The starting design is a 72-residue minibinder directed at a bacterial SnoaL-like domain-containing protein. It meets the target with two helices and the long loop between them.

Target sequence: MNANEELIQKFYTAFQNKDGQTMVSLYHPEIQFEDPAFGKLTGKEAGAMWLMLLERSQNLTIRFSNIKANDTEGSANWEADYSFSKTGRLVQNKIQAKFTFKDGKIIQHKDQFSMWKWLGMAMGPIGYLLGWWPALGNKVKKEAITGLQLYMKRKRM

Starting binder sequence: QFFTDEEKERILEELLMAPFFGGPVFPEEDGDISDLSDEDKEITKSYHRNKRKLVKELKKELKELEKEIAAQ

Predicted structure:
Amino acid sequence: MNANEELIQKFYTAFQNKDGQTMVSLYHPEIQFEDPAFGKLTGKEAGAMWLMLLERSQNLTIRFSNIKANDTEGSANWEADYSFSKTGRLVQNKIQAKFTFKDGKIIQHKDQFSMWKWLGMAMGPIGYLLGWWPALGNKVKKEAITGLQLYMKRKRM
Amino acid sequence: QFFTDEEKERILEELLMAPFFGGPVFPEEDGDISDLSDEDKEITKSYHRNKRKLVKELKKELKELEKEIAAQ
């Protein structure tokens, strides 16, 4: 396993152990992160997002596989299994991750998953129909960003 | 289409928690927040207010979408 593959493995091993500080330490200070829920996050925002997600998570299980990397780019698959706290409903989200590296750190990280497939699993047929609905996606993104901004304000932090 | 307003609201609240792994980043609205600072209490209240606003907007848009489909 080369150094960049070890970097990805350290990232997800830390995630499995709920060690957000190690996850953040593997990011370059100029990290650019993107996923369907939060959109684009840069710098401290990216690290803060992982810390926020881990601080209050319960029943979260992380699995990962297919770590591949060369000197410039990397990829992995990972899954998050969790339950909604109000209803106990179980969800499995399967994510494809892509990375680039600089100075022995992750400098770009893009997670890709289908929010509409996830909604279809969680809600059945109506969730599948709602999953393509752009207004829902926009509001989910607004909620994610608002939550992150308020978390960072609380921690400033 | 067979969902009550209350069921729609609950479903939409759960969908908005998807980015947070289905768990609360902030204490629940009806939870015990007595051990939080005054600033953190206000931040927590602001978070819940914003979430309720987004749910109301989505519910309204969903009703309009349902009317357009029925008019087909």

In the binder's first helix, I11, L15 and L16 rest on a largely hydrophobic surface that includes target M123, L136 and V140. The loop sets P19, F20 and F21 among the target's aromatic and aliphatic side chains, and the second helix runs from target K153 past E143 and K139 to W133. All structures and binding effects here are computed, and none of these binders has been made or assayed.

## Step 1: Position 47

The first mutation is Y to I at position 47, in the second helix, where the tyrosine hydrogen-bonds to target E143 and lies against G147 and L150. The variant ranks worse than the start and is set aside. It cannot be placed reliably on the target, so its contacts are unknown, but isoleucine plausibly lacks both the reach and the polar group this site uses.

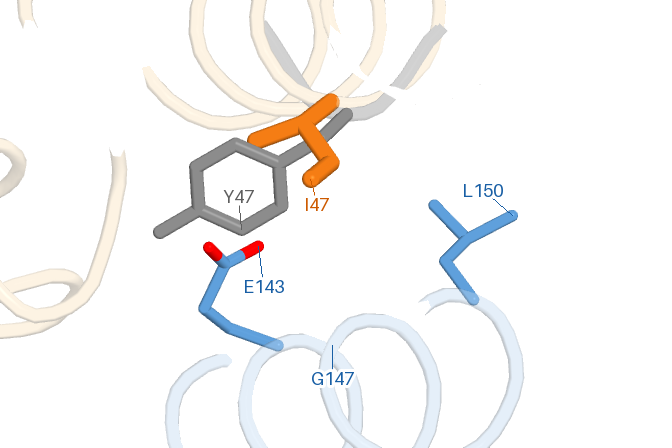
Y to I at position 47, overlaid on the earlier pose, with the old side chain gray, the new one orange and target E143, G147 and L150 blue. Each close-up shows one of several predicted models, with close polar atoms joined by dashes; the description keeps to bonds found in a majority of the models.

## Step 2: Position 14

E to A at position 14 removes a first-helix glutamate that touches target F84, hydrogen-bonds to T87 and forms a salt bridge with R89. Predicted binding is essentially unchanged, and the starting design stays. Alanine contacts target F84, K86 and M123, suggesting that the polar interactions are replaceable in this background.

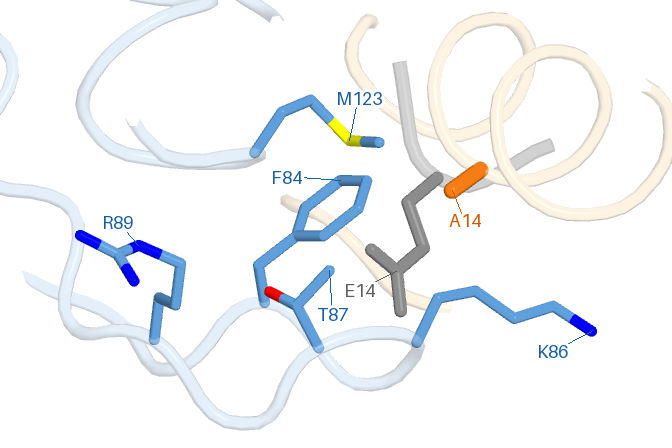
E to A at position 14, with target F84, K86, T87, R89 and M123.

## Step 3: Position 31

The binder's loop takes G to E at position 31, where glycine has no consistent contact with the target. This mutation is predicted to boost binding greatly, and the variant becomes the best design so far. The glutamate forms a salt bridge with target R56. Pairing with that positive charge is the likely source of the gain, although contacts also change elsewhere, with binder L12 now reaching target W133.

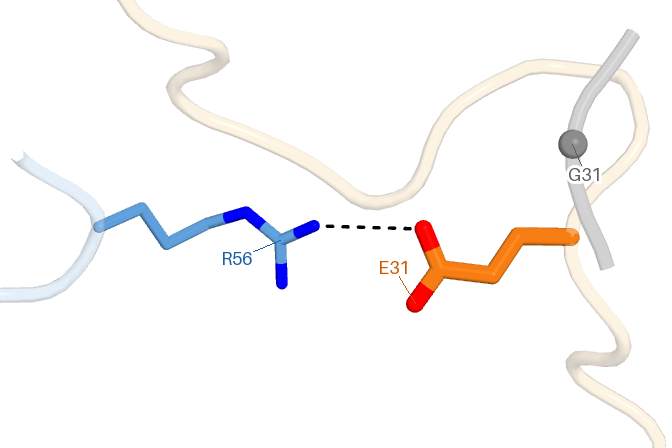
G to E at position 31, with target R56.

## Step 4: Position 62

Binder L62, in the second helix, sits against target I126, L130 and W133. With L to V at position 62, the design is predicted to bind more weakly than the best design so far, so leucine is retained. Valine keeps target I126 and L130 but loses W133, and the pose shifts. The shorter side chain probably cannot span this hydrophobic patch.

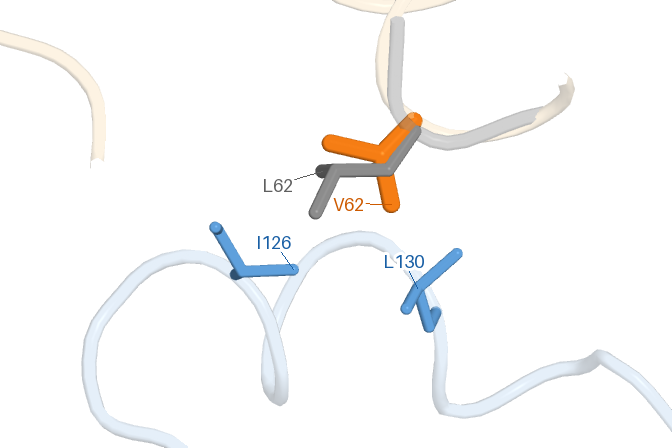
L to V at position 62, with target I126 and L130 and the old binder overlaid on the new pose.

## Step 5: Position 12

L to F at position 12 enlarges a first-helix residue that touches target W133. The variant ranks about level with the best design so far and is not carried forward. Phenylalanine keeps that contact and adds target I126, apparently to no net advantage in this setting.

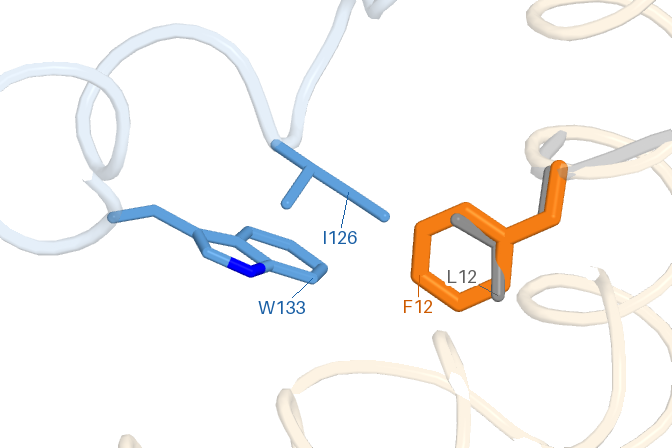
L to F at position 12, with target I126 and W133.

## Step 6: Positions 21 and 22

Two loop mutations come together, F to L at position 21 and G to F at position 22. Binder F21 nestles among target F15, L53, L60 and Y82, while the glycine only grazes Y82 and F84. The pair is predicted to diminish binding sharply and is dropped.

Leucine retains only target Y82, and the new phenylalanine takes over the old ring's partners, along with S57. Filling the pocket from the neighboring position may strain the loop, as might losing a flexible glycine, but the two mutations cannot be judged separately.

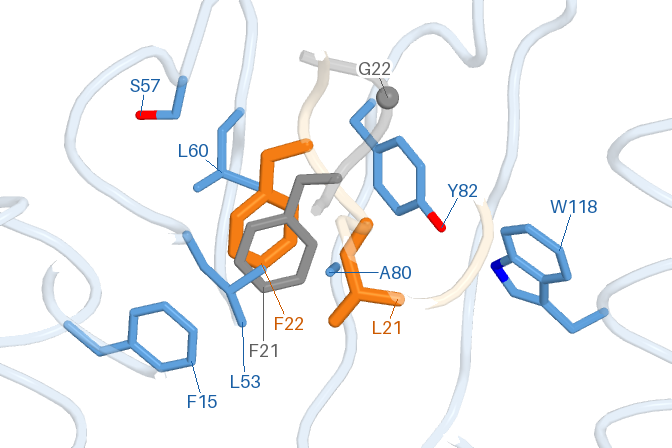
F to L at position 21 and G to F at position 22, with target residues including F15, L53, L60 and Y82.

## Step 7: Positions 17 and 25

This step combines M to S at position 17 with V to P at position 25. The methionine, in the first helix, brushes target F84, and the loop valine rests on target M52. Expected binding scarcely moves, and neither mutation is kept. Serine remains marginal, whereas proline holds target M52, adds G147 and makes a backbone hydrogen bond to R154. The added contacts do not explain the flat result.

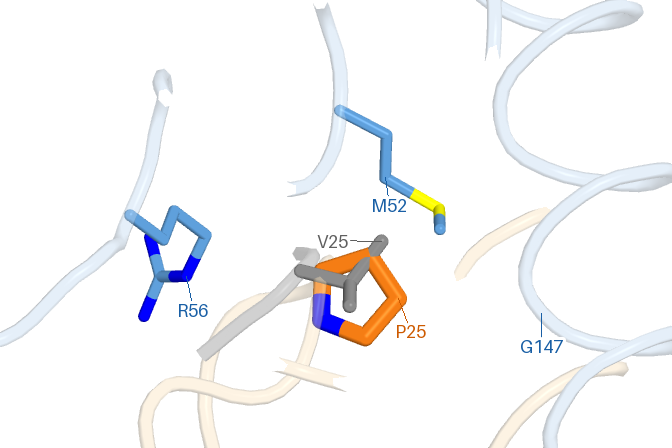
V to P at position 25, with target M52, R56 and G147.

## Step 8: Position 61

E to D at position 61 shortens a second-helix side chain that lies against target W133 and hydrogen-bonds to it. The change is expected to hurt, and glutamate stays. Aspartate touches target W133 and A135 and forms a salt bridge with K139, but the hydrogen bond is gone, and binder L12 also leaves the tryptophan. A looser hold on that ring may outweigh the charge pair.

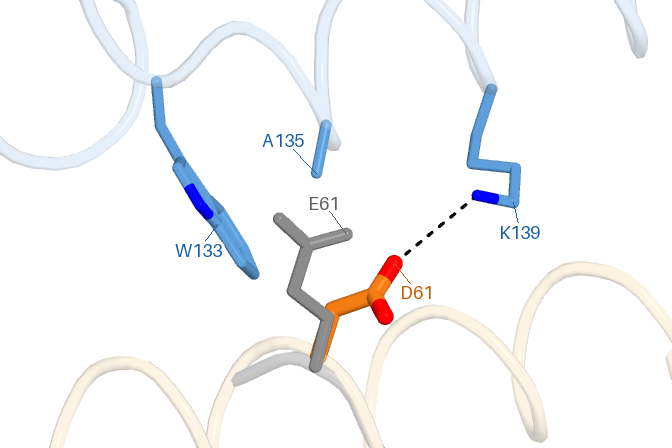
E to D at position 61, with target W133, A135 and K139 and the old binder overlaid on the new pose.

## Step 9: Position 14

The mutation is E to I at position 14. In the best design so far, the glutamate contacts target F84 and hydrogen-bonds to the backbone of K86 and T87 and to the T87 side chain. The variant ranks far worse and is discarded.

Isoleucine touches target F84, T87 and M123 without those hydrogen bonds. Since alanine is tolerated in the starting background, their loss alone is an unlikely explanation. A bulky, branched hydrophobe may fit poorly beside this polar target loop.

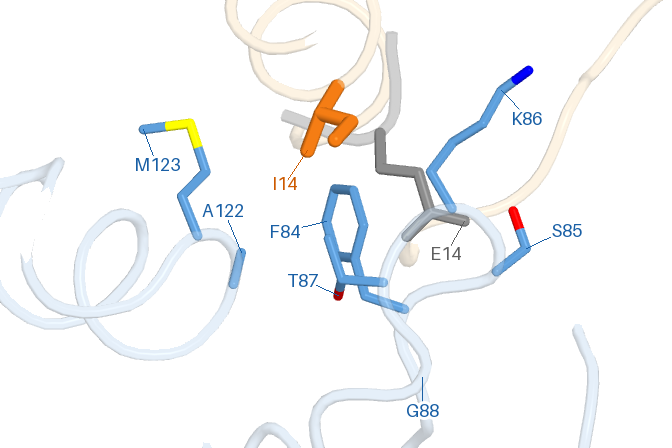
E to I at position 14, with target residues including F84, K86, T87 and M123.

## Step 10: Positions 14 and 20

E to L at position 14 is paired with F to V at position 20. The glutamate engages target F84, K86 and T87, and the loop phenylalanine lies among target F38, M52, L53, E143 and A144. This design is predicted to bind much more weakly and is not kept.

In a shifted pose, leucine meets target F84 and A122, while valine touches only W78. Removing a well-enclosed ring is probably costly, though a larger hydrophobe at position 14 may contribute too.

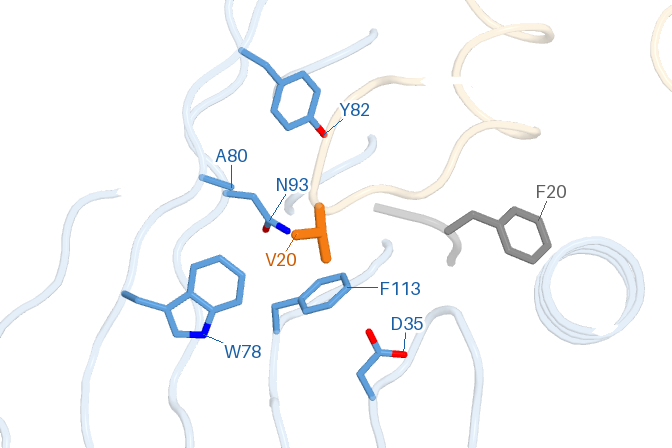
F to V at position 20, with target residues including W78, A80 and Y82 and the old binder overlaid on the new pose.

## Step 11: Positions 10 and 65

Each helix receives one mutation, R to E at position 10 and L to F at position 65. The arginine touches target T87, and the leucine contacts target L130 and W133. Together they are expected to hurt substantially, and both are left behind. Glutamate finds no stable partner, and phenylalanine keeps only target L130. The charge reversal, the reduced packing on target W133, or both could be responsible.

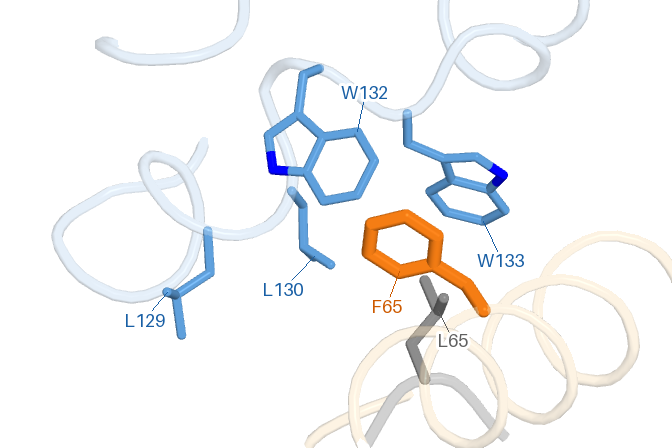
L to F at position 65, with target L129, L130, W132 and W133.

## Step 12: Position 58

L to E at position 58 replaces a second-helix leucine lying against target W133, A135, L136 and K139. The mutation is predicted to diminish binding severely, so leucine remains. No dependable bound arrangement emerges for the variant. Burying a carboxylate on this mostly nonpolar surface probably costs more than the nearby lysine could repay.

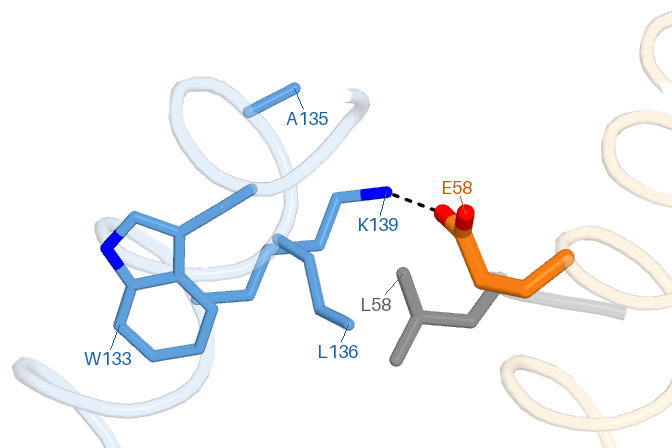
L to E at position 58, with target W133, A135, L136 and K139.

## Step 13: Positions 10 and 26

Here R to E at position 10 accompanies F to L at position 26. The arginine contacts target T87, while the loop phenylalanine covers target L150, Y151 and R154. The combination ranks worse and is not adopted. The binder shifts, with glutamate still touching target T87 and leucine reaching only G147. Lost aromatic packing is a plausible cause, but neither mutation is examined alone.

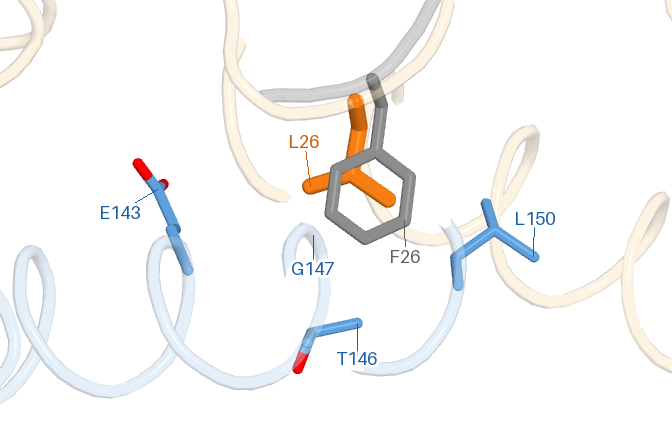
F to L at position 26, with target E143, T146, G147 and L150 and the old binder overlaid on the new pose.

## Step 14: Positions 15 and 25

L to A at position 15 is combined with V to P at position 25. The first-helix leucine sits against target A122, M123 and L136, and the valine against target M52. The variant is predicted to bind more tightly and becomes the best design so far, carrying both mutations alongside binder E31.

Alanine still touches target M123 and L136, and proline keeps M52 while adding a backbone hydrogen bond to R154. Binder F21 also gains a backbone hydrogen bond with target Q58. The smaller residue may let the helix settle while proline stiffens the loop. Proline brings no net gain with a different partner in step 7, but alanine is never examined alone, so the credit belongs to the pair.

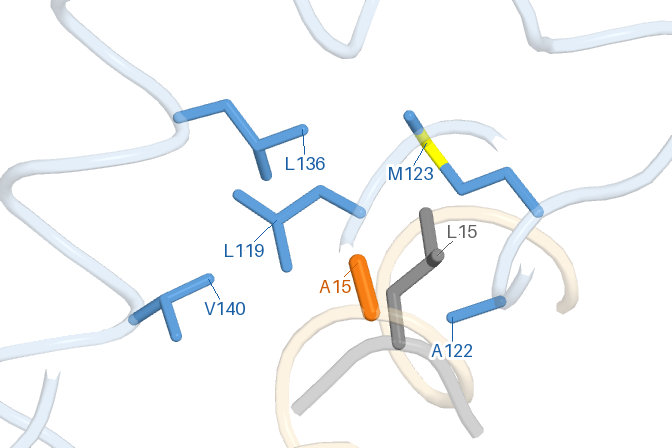
L to A at position 15, with target L119, A122, M123, L136 and V140.

## Step 15: Position 19

P to I at position 19 alters a loop residue surrounded by target F38, W118, V140 and A144. The ranking is about the same, and proline stays. Isoleucine keeps target W118 and A144 and trades the other partners for E143, suggesting that another compact hydrophobe can serve here.

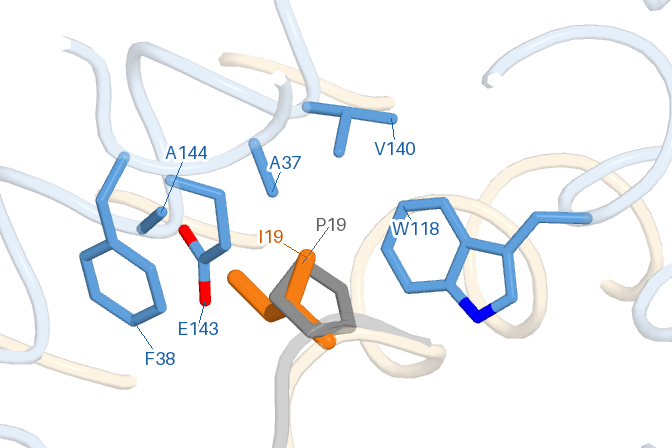
P to I at position 19, with target A37, F38, W118, V140, E143 and A144.

## Step 16: Position 12

L to F at position 12 is now made in the binder carrying A15 and P25, where the leucine only skims target W133 and L136. The mutation is expected to help, and this variant becomes the best design so far. The ring lies against target L130, W133 and L136. Because the same mutation is neutral in step 5, its value appears to depend on the background, perhaps through a subtly different seating of the first helix.

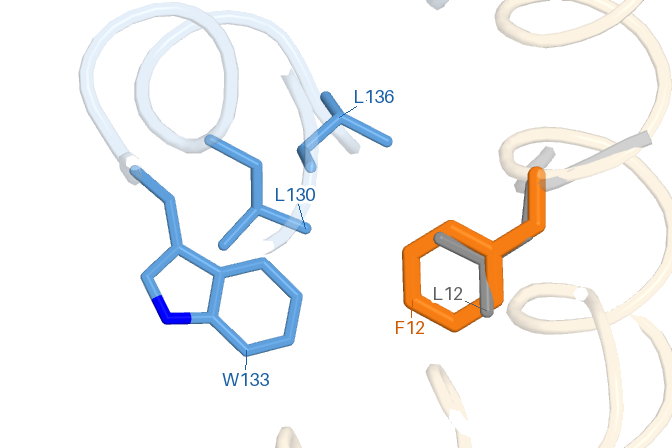
L to F at position 12, with target L130, W133 and L136.

## Step 17: Positions 43 and 47

The second helix takes I to V at position 43 and Y to H at position 47. The isoleucine contacts target L150, K153 and R154, while the tyrosine lies along target E143, G147 and L150 and hydrogen-bonds to E143. The pair is predicted to diminish binding and is not retained. Histidine preserves the hydrogen bond, but both new residues pack only against target L150. Reduced coverage of the target helix is the likely cost, with each mutation's share unresolved.

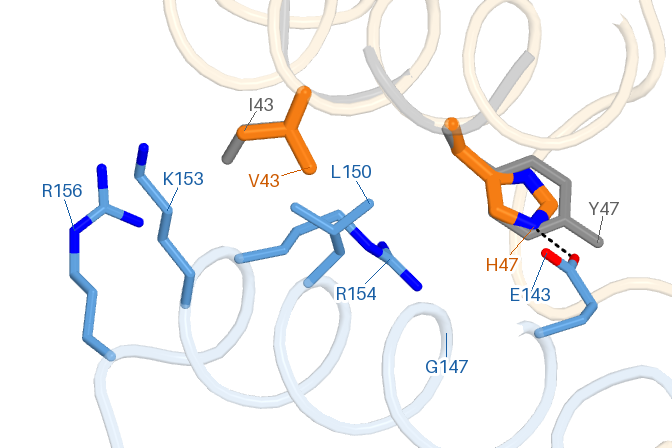
I to V at position 43 and Y to H at position 47, with target residues including E143, G147, L150 and R154.

## Step 18: Positions 39 and 43

E to G at position 39 comes with I to E at position 43. Binder E39 forms a salt bridge with target R156, and the isoleucine rests on target L150, K153 and R154. This variant ranks worse, leaving the best design so far unchanged. Glycine makes no lasting contact, and the new glutamate only grazes target K153 and R154 despite their opposite charge. The lost salt bridge, thinner packing and glycine's tendency to loosen a helix could all contribute.

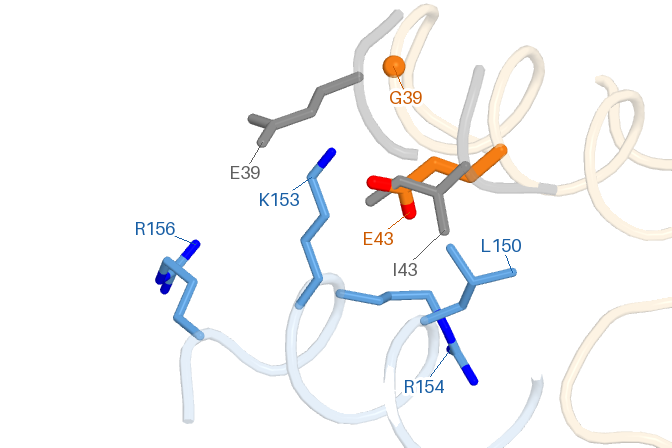
E to G at position 39 and I to E at position 43, with target L150, K153, R154 and R156.

## The resulting design

The best design overall is the variant from step 16, which ranks far better than the start and has a confidently predicted interface. It carries L to F at position 12, L to A at position 15, V to P at position 25 and G to E at position 31.

Final binder sequence: QFFTDEEKERIFEEALMAPFFGGPPFPEEDEDISDLSDEDKEITKSYHRNKRKLVKELKKELKELEKEIAAQ

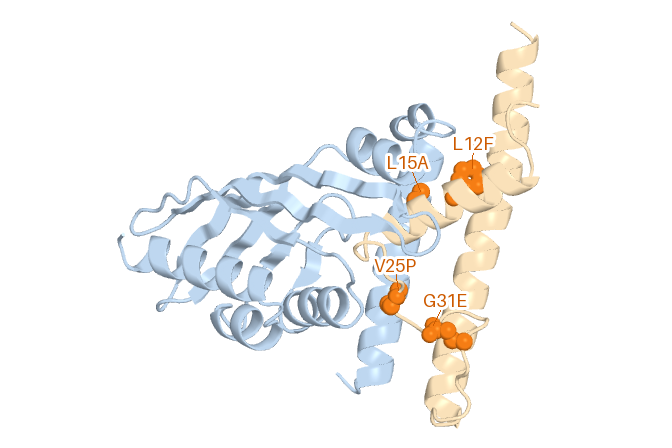
The whole final complex, with the target pale blue, the binder pale orange and the side chains that differ from the start as orange spheres.

The predictions favor a binder loop that combines aromatic packing with a well-placed negative charge. Binder F20 and F21 fill the hydrophobic region around target F38, L53 and Y82, and binder F26 covers target L150 and Y151, although the evidence for these rings comes from paired mutations. Glutamate at binder position 31, facing target R56, gives the clearest single gain. Position 19 accepts proline or isoleucine.

In the binder's helices, the predictions favor leucines at 58 and 62 and glutamate over aspartate at 61, all gathered around target W133. Phenylalanine at 12 adds to that patch once alanine at 15 and proline at 25 are present. Binder I43 and Y47 suit the target helix around L150, with the tyrosine also hydrogen-bonding to target E143. The changes to avoid are a negative charge at binder position 58, a bulky hydrophobe at 14, smaller side chains at 47, 61 or 62, and combinations that shrink or displace the loop's aromatic rings.